A binder for this site must satisfy two kinds of chemistry at once: hydrophobic helical surface lies beside basic side chains and loops rich in hydrogen-bonding groups, which are costly to bury without a partner. The target is a DUF218 domain-containing protein from Lentibacter algarum, and the binder is a 65-residue minibinder. Every effect on binding described here, like every structure, is computed rather than measured.

Target sequence: MRTAIMLGAAVGPNGLASPTLERRAKHAAALYLDGQVDRILLTGGIGQNPPSEAHVAAQICYSFGINPSNVLLEENAQTTLENFVCALDQHPSIQWDQLIIVTDKYHALRASMTARALRLNYKTDCPPLKGSNRRKIIKSYLREIPAILFYAVKLRSIIVQR

Starting binder sequence: MLTGEQLMALIDATDRGDTARYDELLAEYSGVAGKEISEDEYIRISAEIKLQMVAYLLEQARKAQ

Folding the sequences together gives this model.
């Protein structure tokens, strides 16, 4: 089974999707509507603002006419690693899926590292960043550098235990 | 020079995807909170702190051997 797994992003103070969450949710919906995946798994818990990132993303998917029976939710994750671990815990069947990871390009490496460490079958499919603030994109890439190193160390314990 | 706790708070904010919190902490820890700084100055300060993060993380990895 082919499953789009969307990695969550911030919910705004009005309870609506941030531009990042909206971009990712619309991209996951587009993959499904184009017939590239058989179902969607939306991840992400409650950050600074309720409701959960997965809940808000689900409302976006439903607004495109996607049947809720084809949308799975994981509403507890707070980190990139938890996006995958909590998803596997709540929806164990995804371990046998071909996962299509939906996140932004600047985050794709850390997401891929995590999926690989968990021995998942995956590829990435990132929405375009056209129209996004260029300096905001640069800042996002810069934040990923120490986070990638942190994950390289953190994920060693998962890999070495095998 | 930031403490290990401050560096880990920045890394944790990144891992949570909380960019607003990250920028708030960065400004507080770098002593520029409430100041008008250029985007180029922000990037330079951020790069300096990221070098500290990398050095801290490499040292923690070395101790875990």

Each mutant is made from, and compared with, the current lead, initially the starting design. Mutations always refer to the binder.

The first mutant, I11L/L57Q, is predicted to weaken binding. In the binder's first helix, Leu11 rests on target Pro146 instead of Phe150. In the third, Gln57 keeps leucine's contacts with target Leu149 and Phe150 but loses Pro146. Poorer coverage of this hydrophobic patch may be the cause, though neither mutation can be singled out.

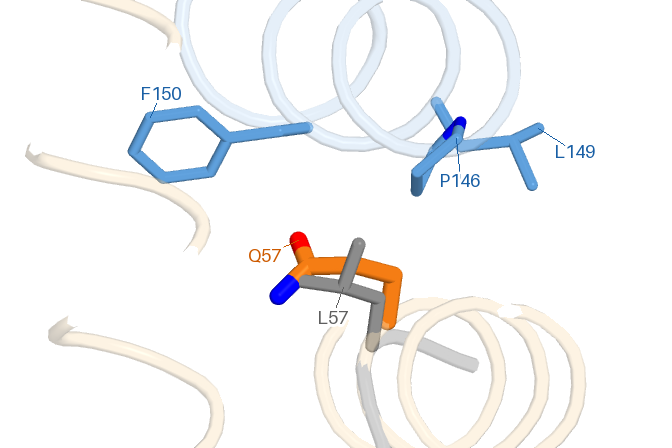
L57Q beside target Pro146, Leu149 and Phe150, with the old side chain gray, the new one orange and target residues blue. Only one of the repeated predictions is pictured each time, with dashes for its possible hydrogen bonds; the discussion ignores those that don't recur across predictions.

R21T, in the second helix, leaves predicted binding essentially unchanged. Arginine has no stable partner on the target, whereas threonine hydrogen-bonds to target Gln48. The new bond may only replace one made with water, and the mutation is not kept.

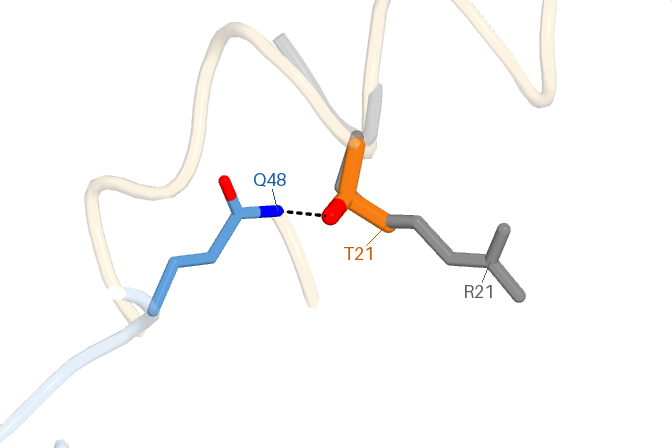
R21T next to target Gln48.

D15Q is predicted to weaken binding greatly. From the first helix, binder Asp15 forms a salt bridge with target Arg110, hydrogen-bonds to Tyr151 and the backbone of Thr80, and lies against Thr79. Glutamine is longer and uncharged, so it probably cannot reproduce this network, and no reliable complex is obtained.

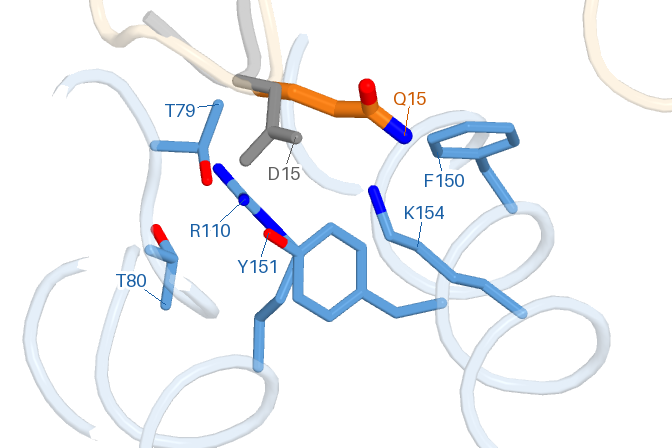
D15Q laid onto the earlier design's pose, near target Thr80, Arg110 and Tyr151.

With D15S, predicted binding again weakens sharply and the binder's placement is uncertain. Serine is small and polar but offers no charge to target Arg110, which suggests that extra length is not the only way to disturb this position.

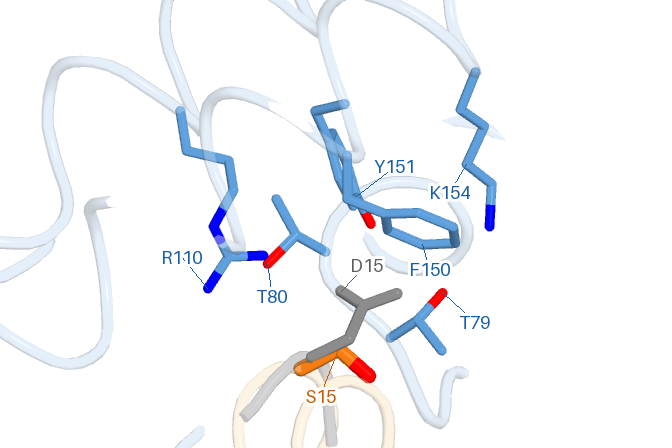
D15S superimposed on the earlier pose, with target Thr80, Arg110 and Tyr151.

E39P makes little difference to predicted binding and is set aside. Binder Glu39, in the third helix, touches target Arg135 and forms a salt bridge with Lys139. Proline keeps neither contact, and binder Lys50 also loses target Arg143. The ion pair therefore seems to contribute little.

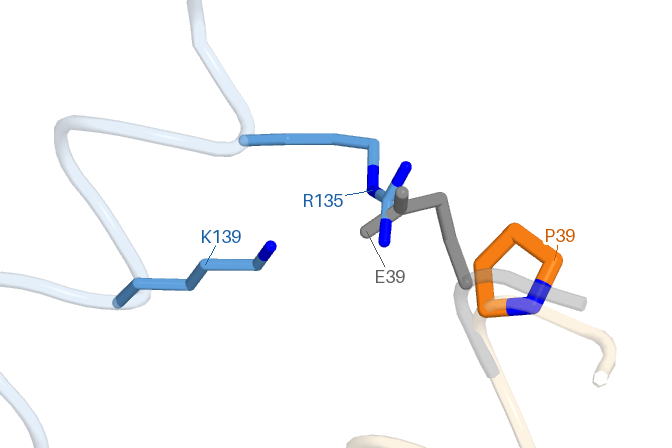
E39P alongside target Arg135 and Lys139.

M8Q is predicted to weaken binding. Methionine in the first helix lies against the ring of target Phe150, which glutamine only grazes. The two are similar in length, so the loss of nonpolar contact is the likely cause.

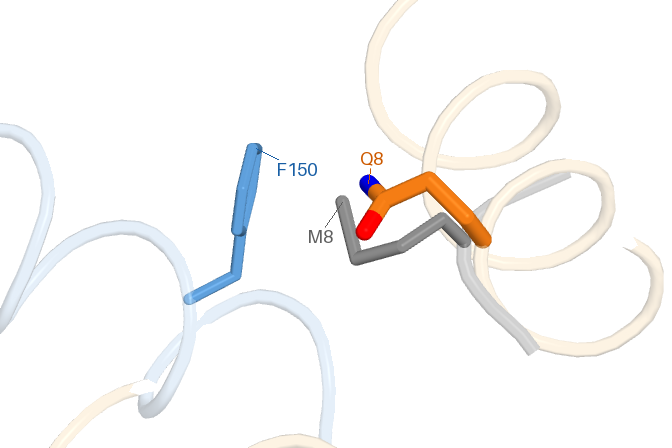
M8Q facing target Phe150.

The double mutant S46Q/K50A, in the third helix, is predicted to strengthen binding and becomes the current lead. Gln46 reaches target Leu142 and Arg143, where serine had no lasting contact. Lys50 lay against those residues and Pro146, while alanine only brushes Ile145, Pro146 and Leu149. The binder shifts: its Ile11 gains target Pro146 and Ala147 and its Ile49 gains Pro146, although Glu39 loses its salt bridge and Leu57 leaves Pro146. Removing a long cation from beside target Arg143 may allow a better fit, but the credit belongs to the pair.

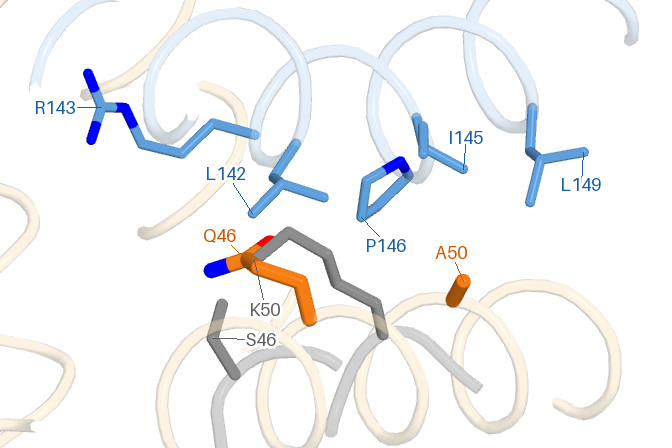
S46Q and K50A opposite target Leu142, Arg143, Ile145, Pro146 and Leu149.

Predicted binding is about the same for I11V/E39G, which is not carried forward. Valine retains target Ala147 and Phe150 but gives up Pro146. Glu39 now only skims target Arg135 and Ile138, so glycine presumably has little to lose.

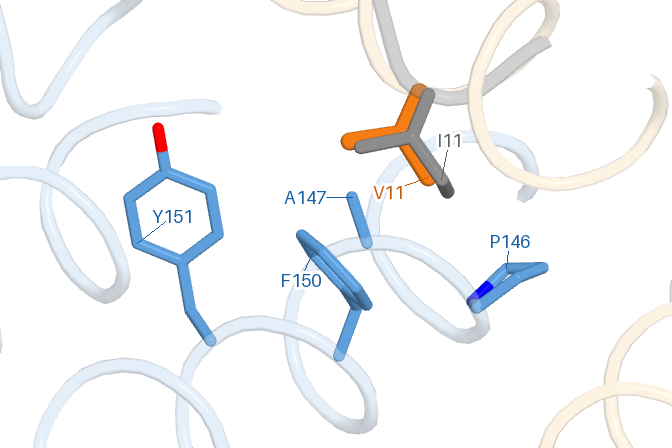
I11V near target Pro146, Ala147 and Phe150.

D15Y is predicted to weaken binding severely. Tyrosine lies against target Thr79, Phe150, Tyr151 and Lys154, but aspartate's hydrogen bonds and its salt bridge to Arg110 disappear. The binder moves, costing its Ile11 the contacts with target Pro146 and Ala147 and its Arg16 a hydrogen bond to target Gln78. Aromatic packing and a restored salt bridge at binder Glu39 apparently cannot compensate.

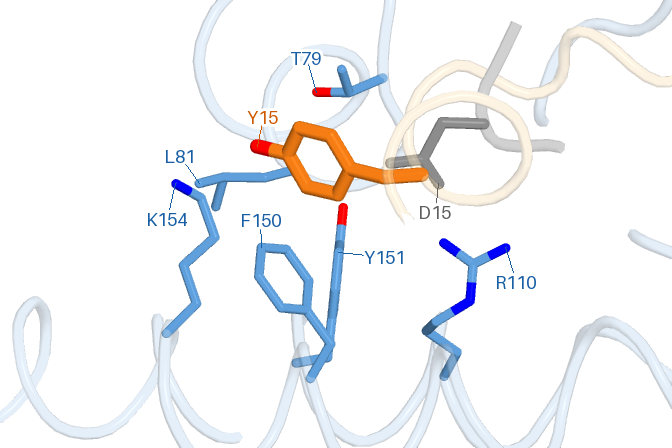
D15Y with the old binder laid onto the new pose, near target Thr79, Arg110, Phe150 and Tyr151.

For E39M, the prediction is stronger binding, and this mutant becomes the current lead. Where glutamate made only glancing contact, methionine settles against target Arg135, Ile138 and Lys139, although binder Thr19 loses target Arg143. Arginine and lysine have long hydrocarbon stems, which with the isoleucine plausibly form a surface suited to a flexible nonpolar side chain.

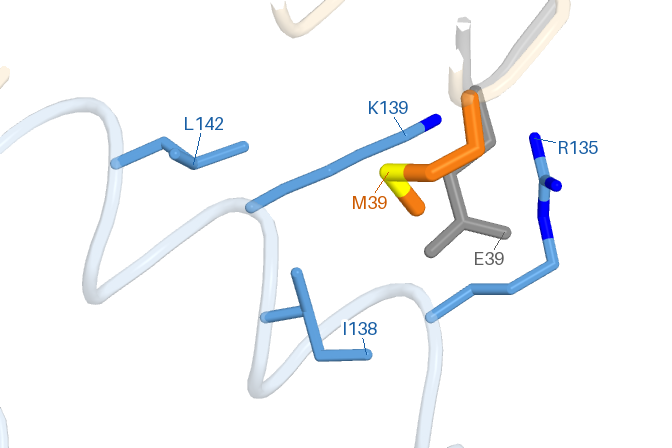
E39M among target Arg135, Ile138 and Lys139.

M39F/L57Q neither strengthens nor weakens predicted binding appreciably, so the lead stands. Phenylalanine covers the same target residues as methionine. Gln57 preserves leucine's contacts with target Phe150 and Val153 and adds a hydrogen bond to the Phe150 backbone. Elsewhere, binder Thr19 regains target Arg143 and binder Tyr42 loses target Leu142. Glutamine at 57 is thus tolerated in this setting, although opposing effects could be cancelling.

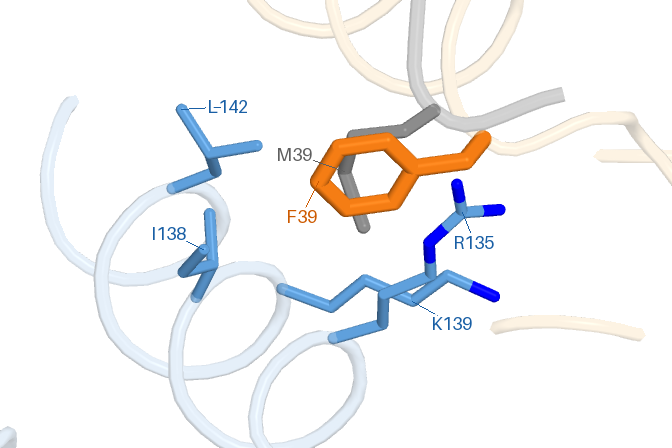
M39F beside target Arg135, Ile138 and Lys139.

A large weakening of binding is predicted for D15N/D18L. Asparagine keeps aspartate's shape without the charge that pairs with target Arg110, while leucine replaces a loop aspartate resting on target Ala10. No dependable pose emerges. The result fits a need for negative charge at 15, but D18L may also contribute.

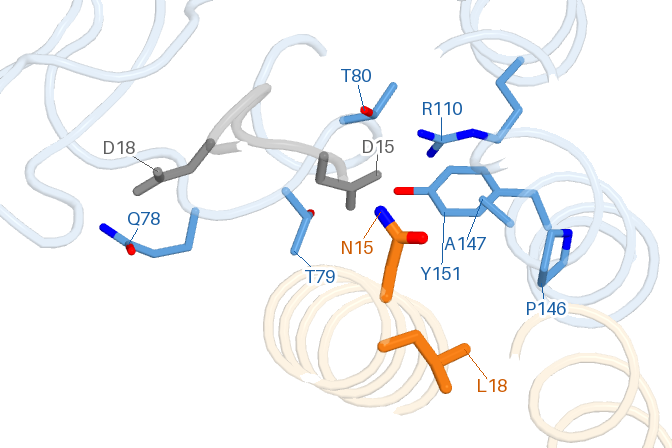
D15N and D18L overlaid on the earlier pose, with target Gln78, Thr80, Arg110 and Tyr151.

G17F is also predicted to weaken binding greatly, leaving the complex poorly defined. Binder Gly17, in the loop after the first helix, has only faint contact with target Ala10, so lost contacts do not explain the result. Glycine may permit a turn that phenylalanine disfavors, helping to position the neighboring binder residues Asp15 and Arg16.

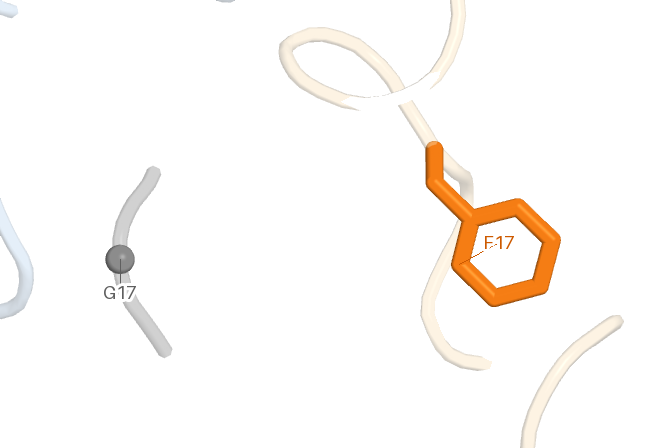
G17F laid onto the earlier pose, with no target residue close enough to be drawn.

A50S has no clear effect on predicted binding and is not adopted. Like alanine, serine sits just within reach of target Ile145, Pro146 and Leu149, and its hydroxyl seems small enough to be accommodated.

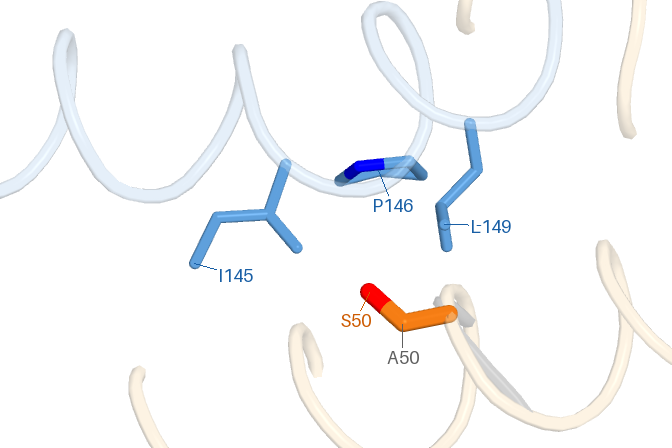
A50S opposite target Ile145, Pro146 and Leu149.

M53K/L57F is predicted to weaken binding substantially. Lysine still touches target Phe150, as methionine did, while Phe57 keeps Val153 but loses Phe150. Binder Ile11 trades target Pro146 and Ala147 for Phe150, and binder Arg16 loses its backbone hydrogen bond to target Ala10, even as binder Asp15 gains a salt bridge to target Lys154. A charge on the hydrophobic patch, a bulkier ring, or both may unseat the binder.

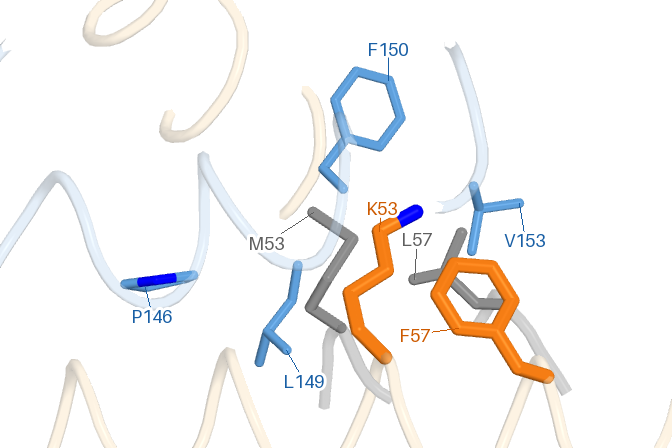
M53K and L57F near target Pro146, Leu149, Phe150 and Val153.

Predicted binding is far weaker for T14I/D15K. The binder adopts a different pose, with Ile14 against target Leu109 and Ile145 rather than Arg143, and Lys15 touching and making a backbone hydrogen bond to target Tyr141. Aspartate's network is gone. Repulsion from target Arg110 is a plausible cause, though T14I is not tested alone.

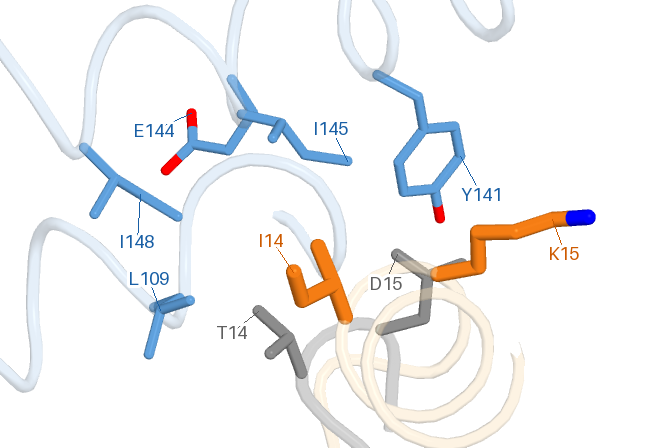
T14I and D15K with the old binder laid onto the new pose, near target Leu109, Tyr141 and Ile145.

Y22M is predicted to weaken binding markedly, and no trustworthy pose is found. Binder Tyr22, in the second helix, lies against target Arg143. An aromatic ring can engage arginine's flat, charged end in a way methionine cannot, and it may also support the binder's own fold.

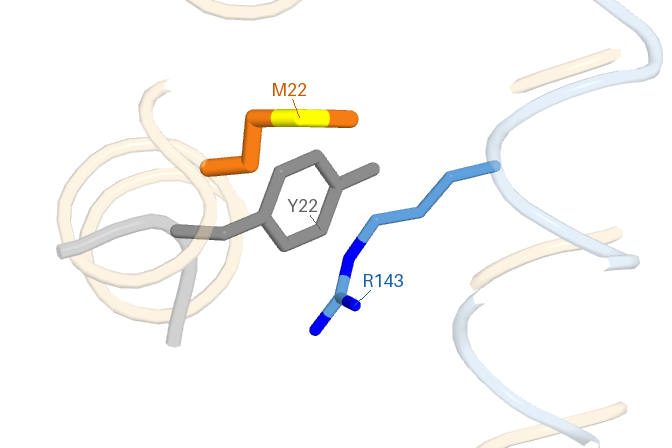
Y22M next to target Arg143.

The best design overall is E39M/S46Q/K50A, which has a confidently modelled interface and is predicted to bind far more strongly than the starting design.

Final binder sequence: MLTGEQLMALIDATDRGDTARYDELLAEYSGVAGKEISMDEYIRIQAEIALQMVAYLLEQARKAQ

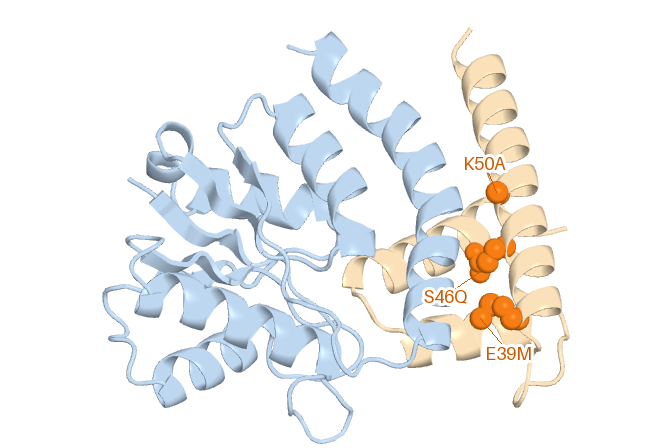
The final complex, with the target pale blue, the binder pale orange and side chains that differ from the start as orange spheres.

The predictions favor a precise polar anchor flanked by nonpolar packing. Binder Asp15 supplies a short carboxylate to target Arg110, Thr80 and Tyr151, and every mutant that replaces it fares far worse. Beside it, binder Arg16, never itself varied, bonds to the target's loops and pairs with target Glu53. Glycine is preferred to phenylalanine at binder position 17, and tyrosine to methionine at 22, facing target Arg143.

Across target Pro146, Ala147, Phe150 and Val153, the favored binder residues are the hydrophobic Met8, Ile11, Ile49, Met53 and Leu57, with some latitude at 11 and 57. Glutamine at 46 together with a small residue at 50 suits the surface around target Leu142 and Arg143, and a sizeable nonpolar side chain at 39 suits target Arg135, Ile138 and Lys139. The predictions argue against glutamine at 8, against combining lysine at 53 with phenylalanine at 57, and against assuming that an extra hydrogen bond or salt bridge will improve a design.